Designing a minibinder against an AlkB family dioxygenase

The starting design was a 74-residue helical minibinder set against a loop-rich face of an alpha-ketoglutarate-dependent dioxygenase, an AlkB family protein from Gammaproteobacteria. Every structure and outcome here was computed, and none was measured.

Target sequence: MAYCRTFEIETLAPNKEQLTADIWWQPKFLSSVCASQLFEQLKKEIIWEQPQIRMFGKMVRIPRLQAWYGDDSATYQYSGLTNQPHPWTDTLLALKTELAAYLQQPLNSVLINLYRDGEDSMGWHRDNEKELGERPLIVSISLGTPRRFLLKNRKTDERIERLLTPGSLLVMEGDSQEIWLHSVPKMKRVLSSRINLTFRYIHP

Starting binder sequence: MTKEEFKALLKKKLGLDDDEVEELLEMMGDVDIENLSDEILEEVIEIAMNRFGLSKSPKAYAKAVKEFREEVRK

Predicted complex (target, then binder):
Amino acid sequence: MAYCRTFEIETLAPNKEQLTADIWWQPKFLSSVCASQLFEQLKKEIIWEQPQIRMFGKMVRIPRLQAWYGDDSATYQYSGLTNQPHPWTDTLLALKTELAAYLQQPLNSVLINLYRDGEDSMGWHRDNEKELGERPLIVSISLGTPRRFLLKNRKTDERIERLLTPGSLLVMEGDSQEIWLHSVPKMKRVLSSRINLTFRYIHP
Amino acid sequence: MTKEEFKALLKKKLGLDDDEVEELLEMMGDVDIENLSDEILEEVIEIAMNRFGLSKSPKAYAKAVKEFREEVRK
């Protein structure tokens, strides 16, 4: 199993960057080799779907592929449906366990987005589902091709941009989802894929 | 109102920039802007508030939303 040795990264003085008071980024959380192996493995093992969501009275397909894994108890309502995650794979469970230990915080689910190429995107949003509770911890691992990640302050219009590279860790915590919107814009010249793993804790 | 008038109103009252207006219009698709239902209008407002909600105090935002509703229903 392509199991990352994140503990060794911790002992090698990780290169964290504080983007806001509540958002930080670690570009070399996973080694290049580990990130590449995980990308190929997850692309094959994940059961990808392209969900439809209700927008303005009609069902539209989201501009990416998606999958959801987690504990049996990590359920929530979305678009009028009760959603049940797939059971953890060995790979995803190992990642969750390592991240929870690294951050000293519980995690019970992972939402996985596959951006097939630069035409896939994620519009401005915040993670504000009620099942996440107040001040949610949102832990993101990027794999595959680098993609632009944008932050926009809801009150001041301050903007921050980072190119999320493979193997990087992005952590949003505290009041981040109250203060900041985030997006993954289209990048028309990008022809290869990105997998993003977003680990969260879903309150039953 | 026309589509161009609606775009201008989104920018003027709700503070959306050009990219945000185009993203919102893409999400709306072929919705009849001249005959917006109450449900669609409230969805526009919710998205503007929760996804794009820029540079406004809570009091100023509530005023802007009220004025936006009034202009749409004129």

The binder's second and third helices gathered L24, M27, M28, I40, E43, V44 and I47 around the target's F56. Binder R51 and F52 lay against target W124, while binder D17, E20 and D30 formed salt bridges with target R159, K152 and K58, respectively. Each trial mutated the running best, which at first was this design.

Trial 1 made E43K in the binder's third helix, where the glutamate packed against target F56 and hydrogen-bonded to its backbone. Versus the running best, the variant was predicted to bind far more weakly. No reliable pose emerged. A likely reason is that glutamate can accept a hydrogen bond from a backbone amide and lysine cannot.

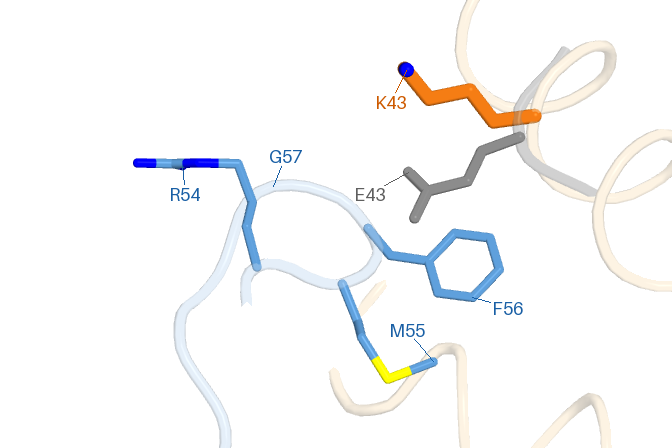
E43K overlaid on the earlier pose near target M55, F56 and G57, with the old side chain gray, the new one orange and target residues blue. Throughout, dashed lines are the polar contacts of just the one model drawn; the discussion ignores those that don't recur across predictions.

Trial 2 tried E43W, replacing the same contacts to target F56. With tryptophan in place, the binder plausibly bound much worse in the model. Its placement was again uncertain. Both substitutions removed the hydrogen-bond acceptor, and a large ring apparently could not compensate.

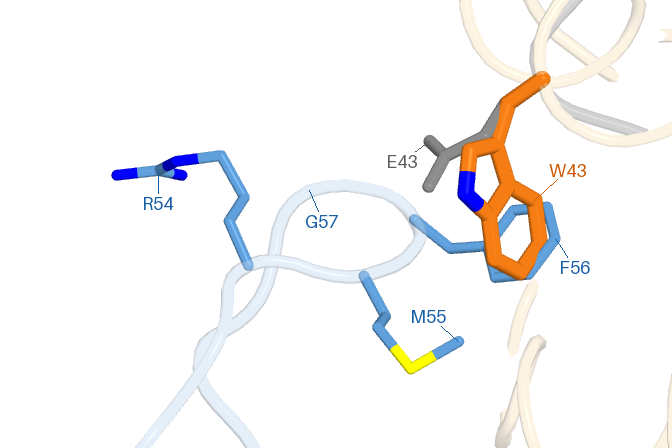
E43W overlaid on the earlier pose near target M55, F56 and G57.

Trial 3 combined E23K/R51L/F52V. Binder E23, in the second helix, grazed target G123 and W124; R51 and F52, in the third, packed on W124, with R51 also bonding to its backbone. The modeling suggested looser binding. It gave no dependable pose, and the loss could not be assigned to any one mutation.

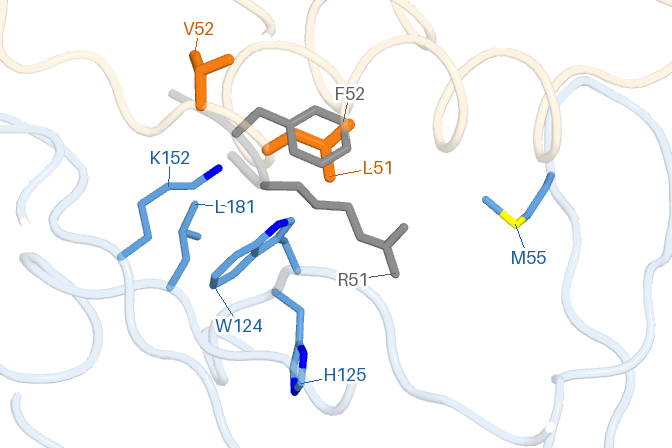
R51L and F52V overlaid on the earlier pose near target W124, H125 and L181.

Trial 4 made F52E, exchanging the ring that rested on target W124 for an acid. Predicted binding stayed about level, and the starting design was retained. The pose shifted: binder E52 formed a salt bridge with target R154, and binder D19 gained one with target R159. These charge pairs may have offset the lost aromatic packing.

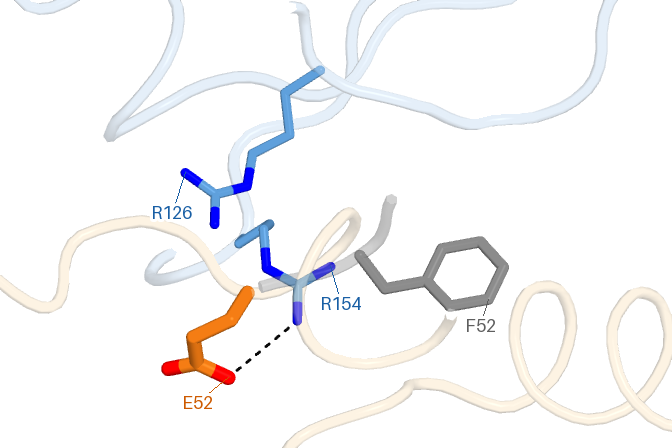
F52E near target R126 and R154, with the old binder overlaid on the new pose.

Trial 5 made E23Q, at the glutamate that brushed target G123 and W124. This variant was predicted to bind far more tightly and became the running best. Q23 packed on both residues and hydrogen-bonded to the W124 backbone. Elsewhere, binder D19, R51 and F52 gained contacts with target R159, H125 and L181, respectively. A neutral amide probably suited this spot because it can donate hydrogen bonds and costs less to bury than a charge.

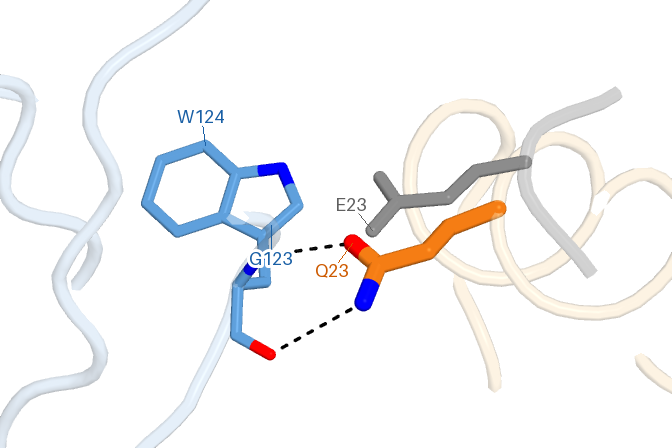
E23Q beside target G123 and W124.

Trial 6 made E20Q in the second helix, where the glutamate packed on target K152 and formed a salt bridge with it. With this mutation, computed binding was much worse. Q20 only skimmed target K152 and L181, and binder F52 lost its contact with L181. The amide seemed to surrender the charge pair without supplying packing in return.

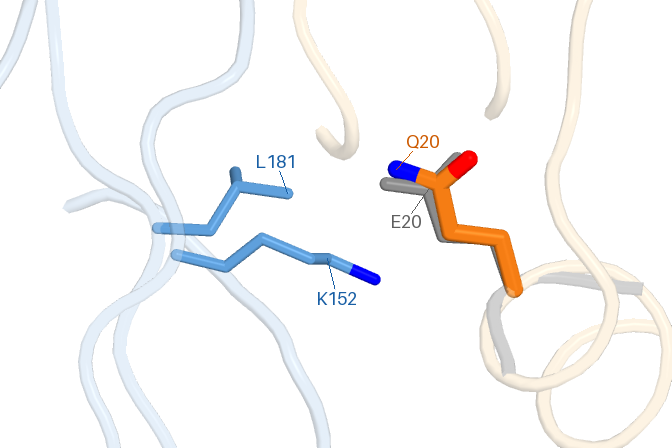
E20Q beside target K152 and L181.

Trial 7 made R51Q. In the running best, this arginine lay against target H125. The modeled complex suggested tighter binding, and the mutation was carried forward. Q51 kept that packing and added a hydrogen bond to the target's W124 backbone. The shorter amide may have fitted the loop better, while removing positive charge near target R126.

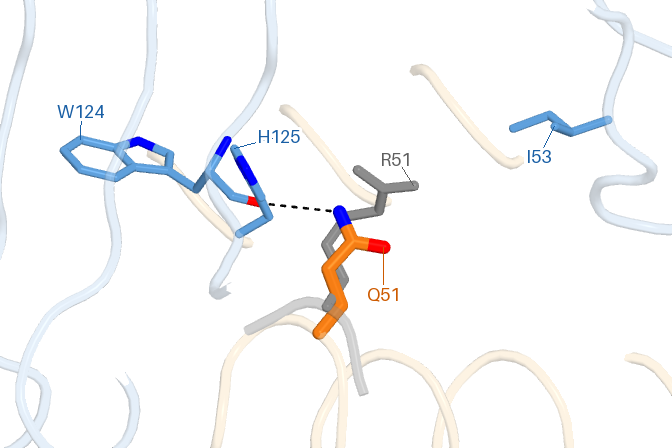
R51Q beside target I53, W124 and H125.

Trial 8 made L24R, at a second-helix leucine that packed on target F56. Predicted binding went down sharply. R24 hardly reached F56, and binder D17, N50 and F52 lost contacts with target K152, N128 and W124, respectively. A long, charged side chain in this nonpolar cluster probably disturbed how the whole binder sat.

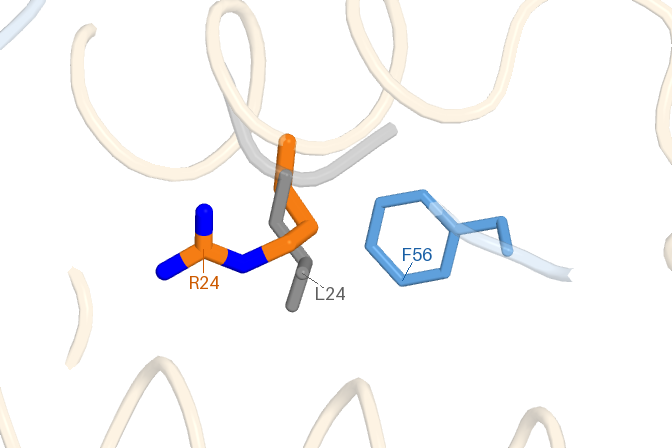
L24R beside target F56.

Trial 9 made D19W in the second helix, where the aspartate paired with target R159. The variant was predicted to bind far more weakly than the running best. No trustworthy pose was found. Losing an acid beside this basic patch was a plausible cause, though the ring's bulk may also have mattered.

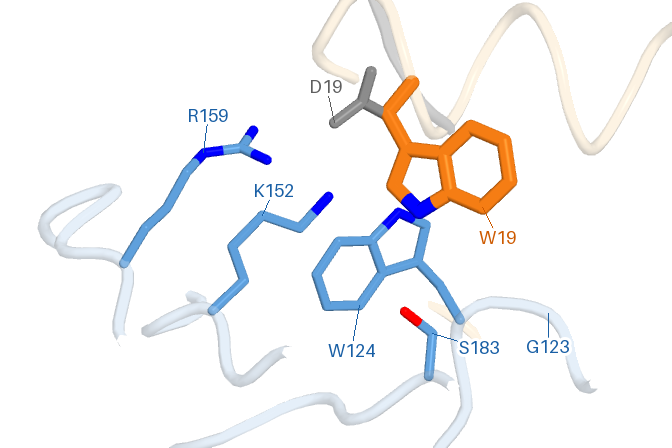
D19W overlaid on the earlier pose near target W124, K152 and R159.

Trial 10 made L24Y, returning to the leucine against target F56. With tyrosine there, the binder was expected to bind worse. Y24 still packed on F56, so the contacts did not explain the decline. Leucine may simply have fitted between the binder's helices better than either larger replacement.

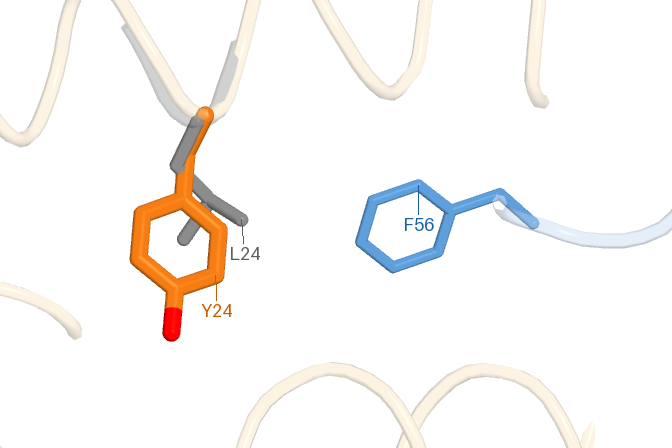
L24Y beside target F56.

Trial 11 made M27V in the second helix, where methionine packed on target M55 and F56. The model pointed to looser binding. V27 kept both partners, and binder E43 gained packing on M55, leaving no obvious explanation in the contacts. Valine's shorter reach and poorer helix propensity were possible causes.

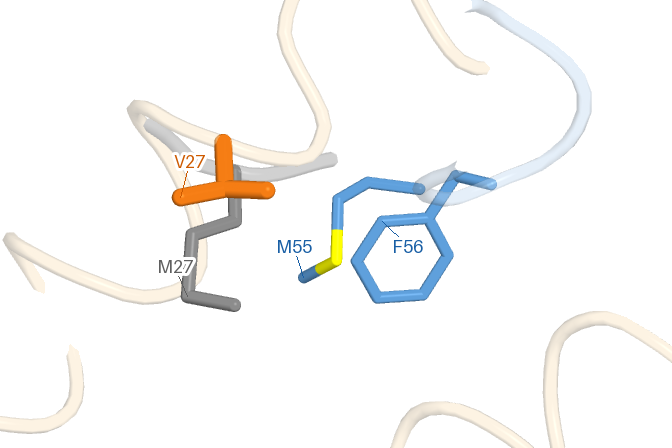
M27V beside target M55 and F56.

Trial 12 made F52S. By then this phenylalanine packed on target W124 and L181, and its backbone bonded to target R154. Computed binding fell steeply. S52 merely brushed target K152 and D157, while binder D17, N50 and Q51 also lost contacts. Serine apparently offered neither the ring's packing nor the compensating salt bridge that glutamate had found in the starting design.

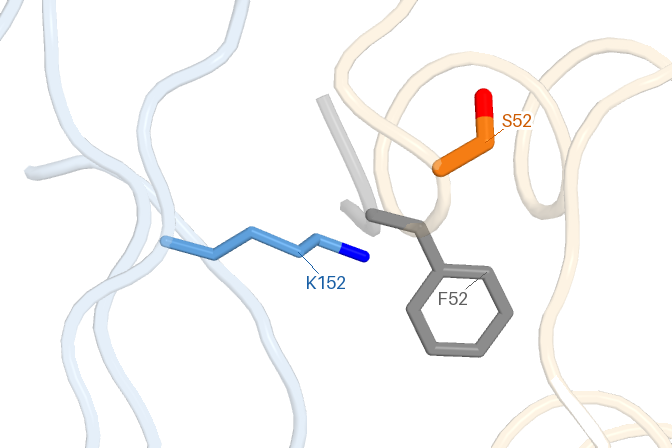
F52S near target K152, with the old binder overlaid on the new pose.

Trial 13 made E20L, again replacing the glutamate paired with target K152. The variant was predicted to bind more tightly and became the running best. L20 packed on target W124, K152 and L181, and binder D19 picked up a salt bridge to K152, although binder F52 left L181. Set beside E20Q, this suggested that the charge was dispensable when nonpolar packing took its place and a neighboring acid served the lysine.

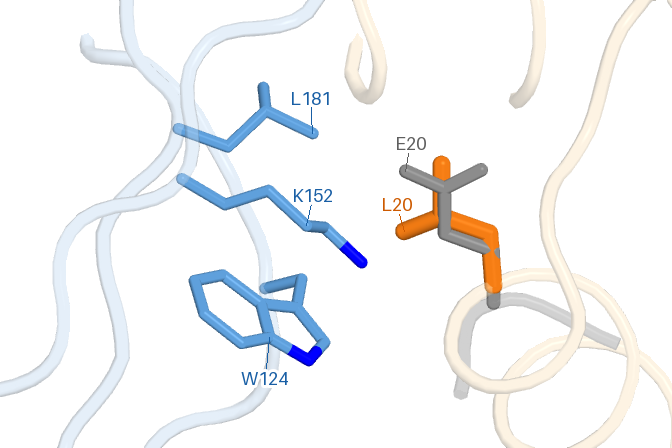
E20L beside target W124, K152 and L181.

Trial 14 made D19E, at the aspartate now paired with target K152 and R159. With the longer acid, modeled binding was about the same, so aspartate stayed. E19 held both salt bridges and added packing on target W124, while binder D17 lost packing on K152. Charge seemed to matter more here than length.

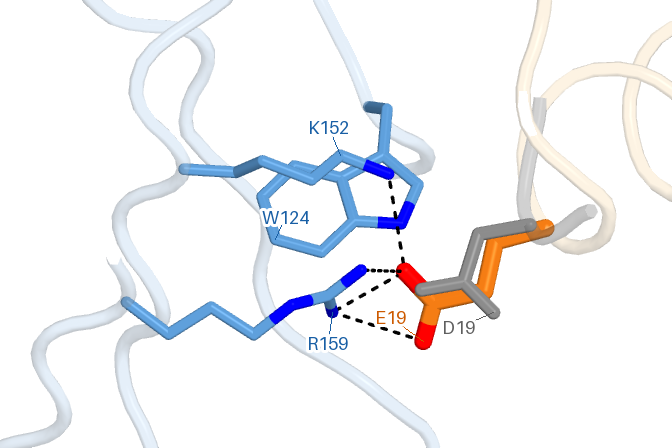
D19E beside target W124, K152 and R159.

Trial 15 combined M49Y/L54V/F68M. Binder M49, in the third helix, grazed target R126; L54, in the following loop, grazed target R154; and F68, in the fourth helix, had no lasting target contact. The modeled complex suggested tighter binding, and all three were kept. The new residues touched the target as little as the old. Binder L24 lost its packing on target F56, and binder K56 was no longer close to the like charge of target R126. Relief of that repulsion may have helped, but no single mutation could be credited.

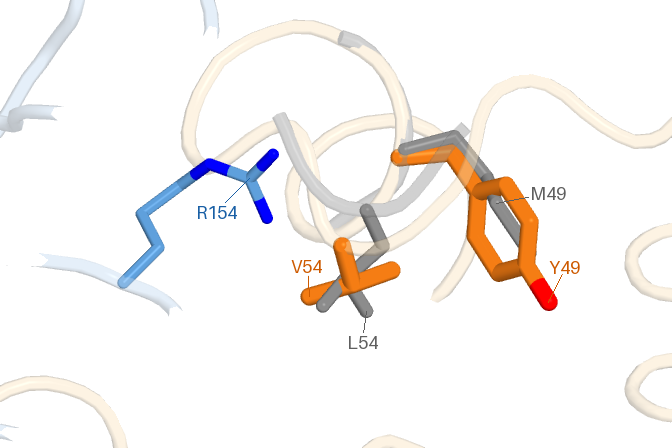
M49Y and L54V, with target R154 drawn.

That variant, carrying E20L/E23Q/M49Y/R51Q/L54V/F68M, was the best overall. It had a confidently modeled interface and was predicted to bind far better than the starting design.

Final binder sequence: MTKEEFKALLKKKLGLDDDLVEQLLEMMGDVDIENLSDEILEEVIEIAYNQFGVSKSPKAYAKAVKEMREEVRK

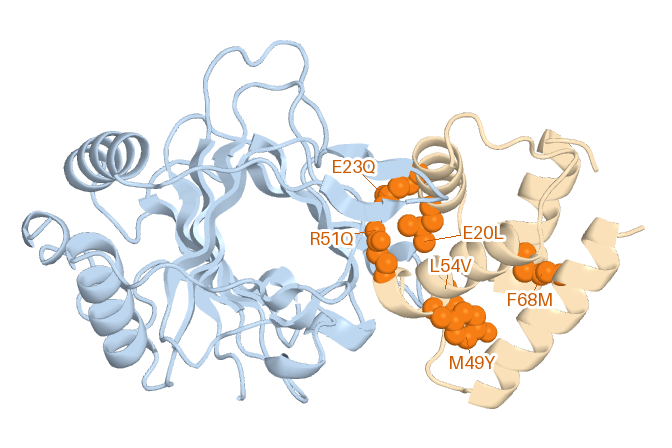
The whole final complex, with the target pale blue, the binder pale orange and side chains that differ from the start as orange spheres.

The predictions favored a nonpolar cradle for target M55 and F56, built from binder M27, M28, I40, V44 and I47, with E43 bonding to the F56 backbone. Leucine was preferred at binder position 24, even though its direct contact eventually lapsed. Around target W124, they favored neutral amides at binder positions 23 and 51 to bond with the backbone, and nonpolar packing from L20 and F52; glutamate at 52 was tolerated in the starting design with a shifted pose. Target K152 and R159 were best met by an acid at binder position 19, supported by D17, while binder D30 and K56 paired with target K58 and E178.

The binder changes to avoid, by these predictions, were lysine or tryptophan at 43, arginine or tyrosine at 24, valine at 27, tryptophan at 19, and polar residues that gave up packing or a salt bridge without replacing it, such as glutamine at 20 and serine at 52.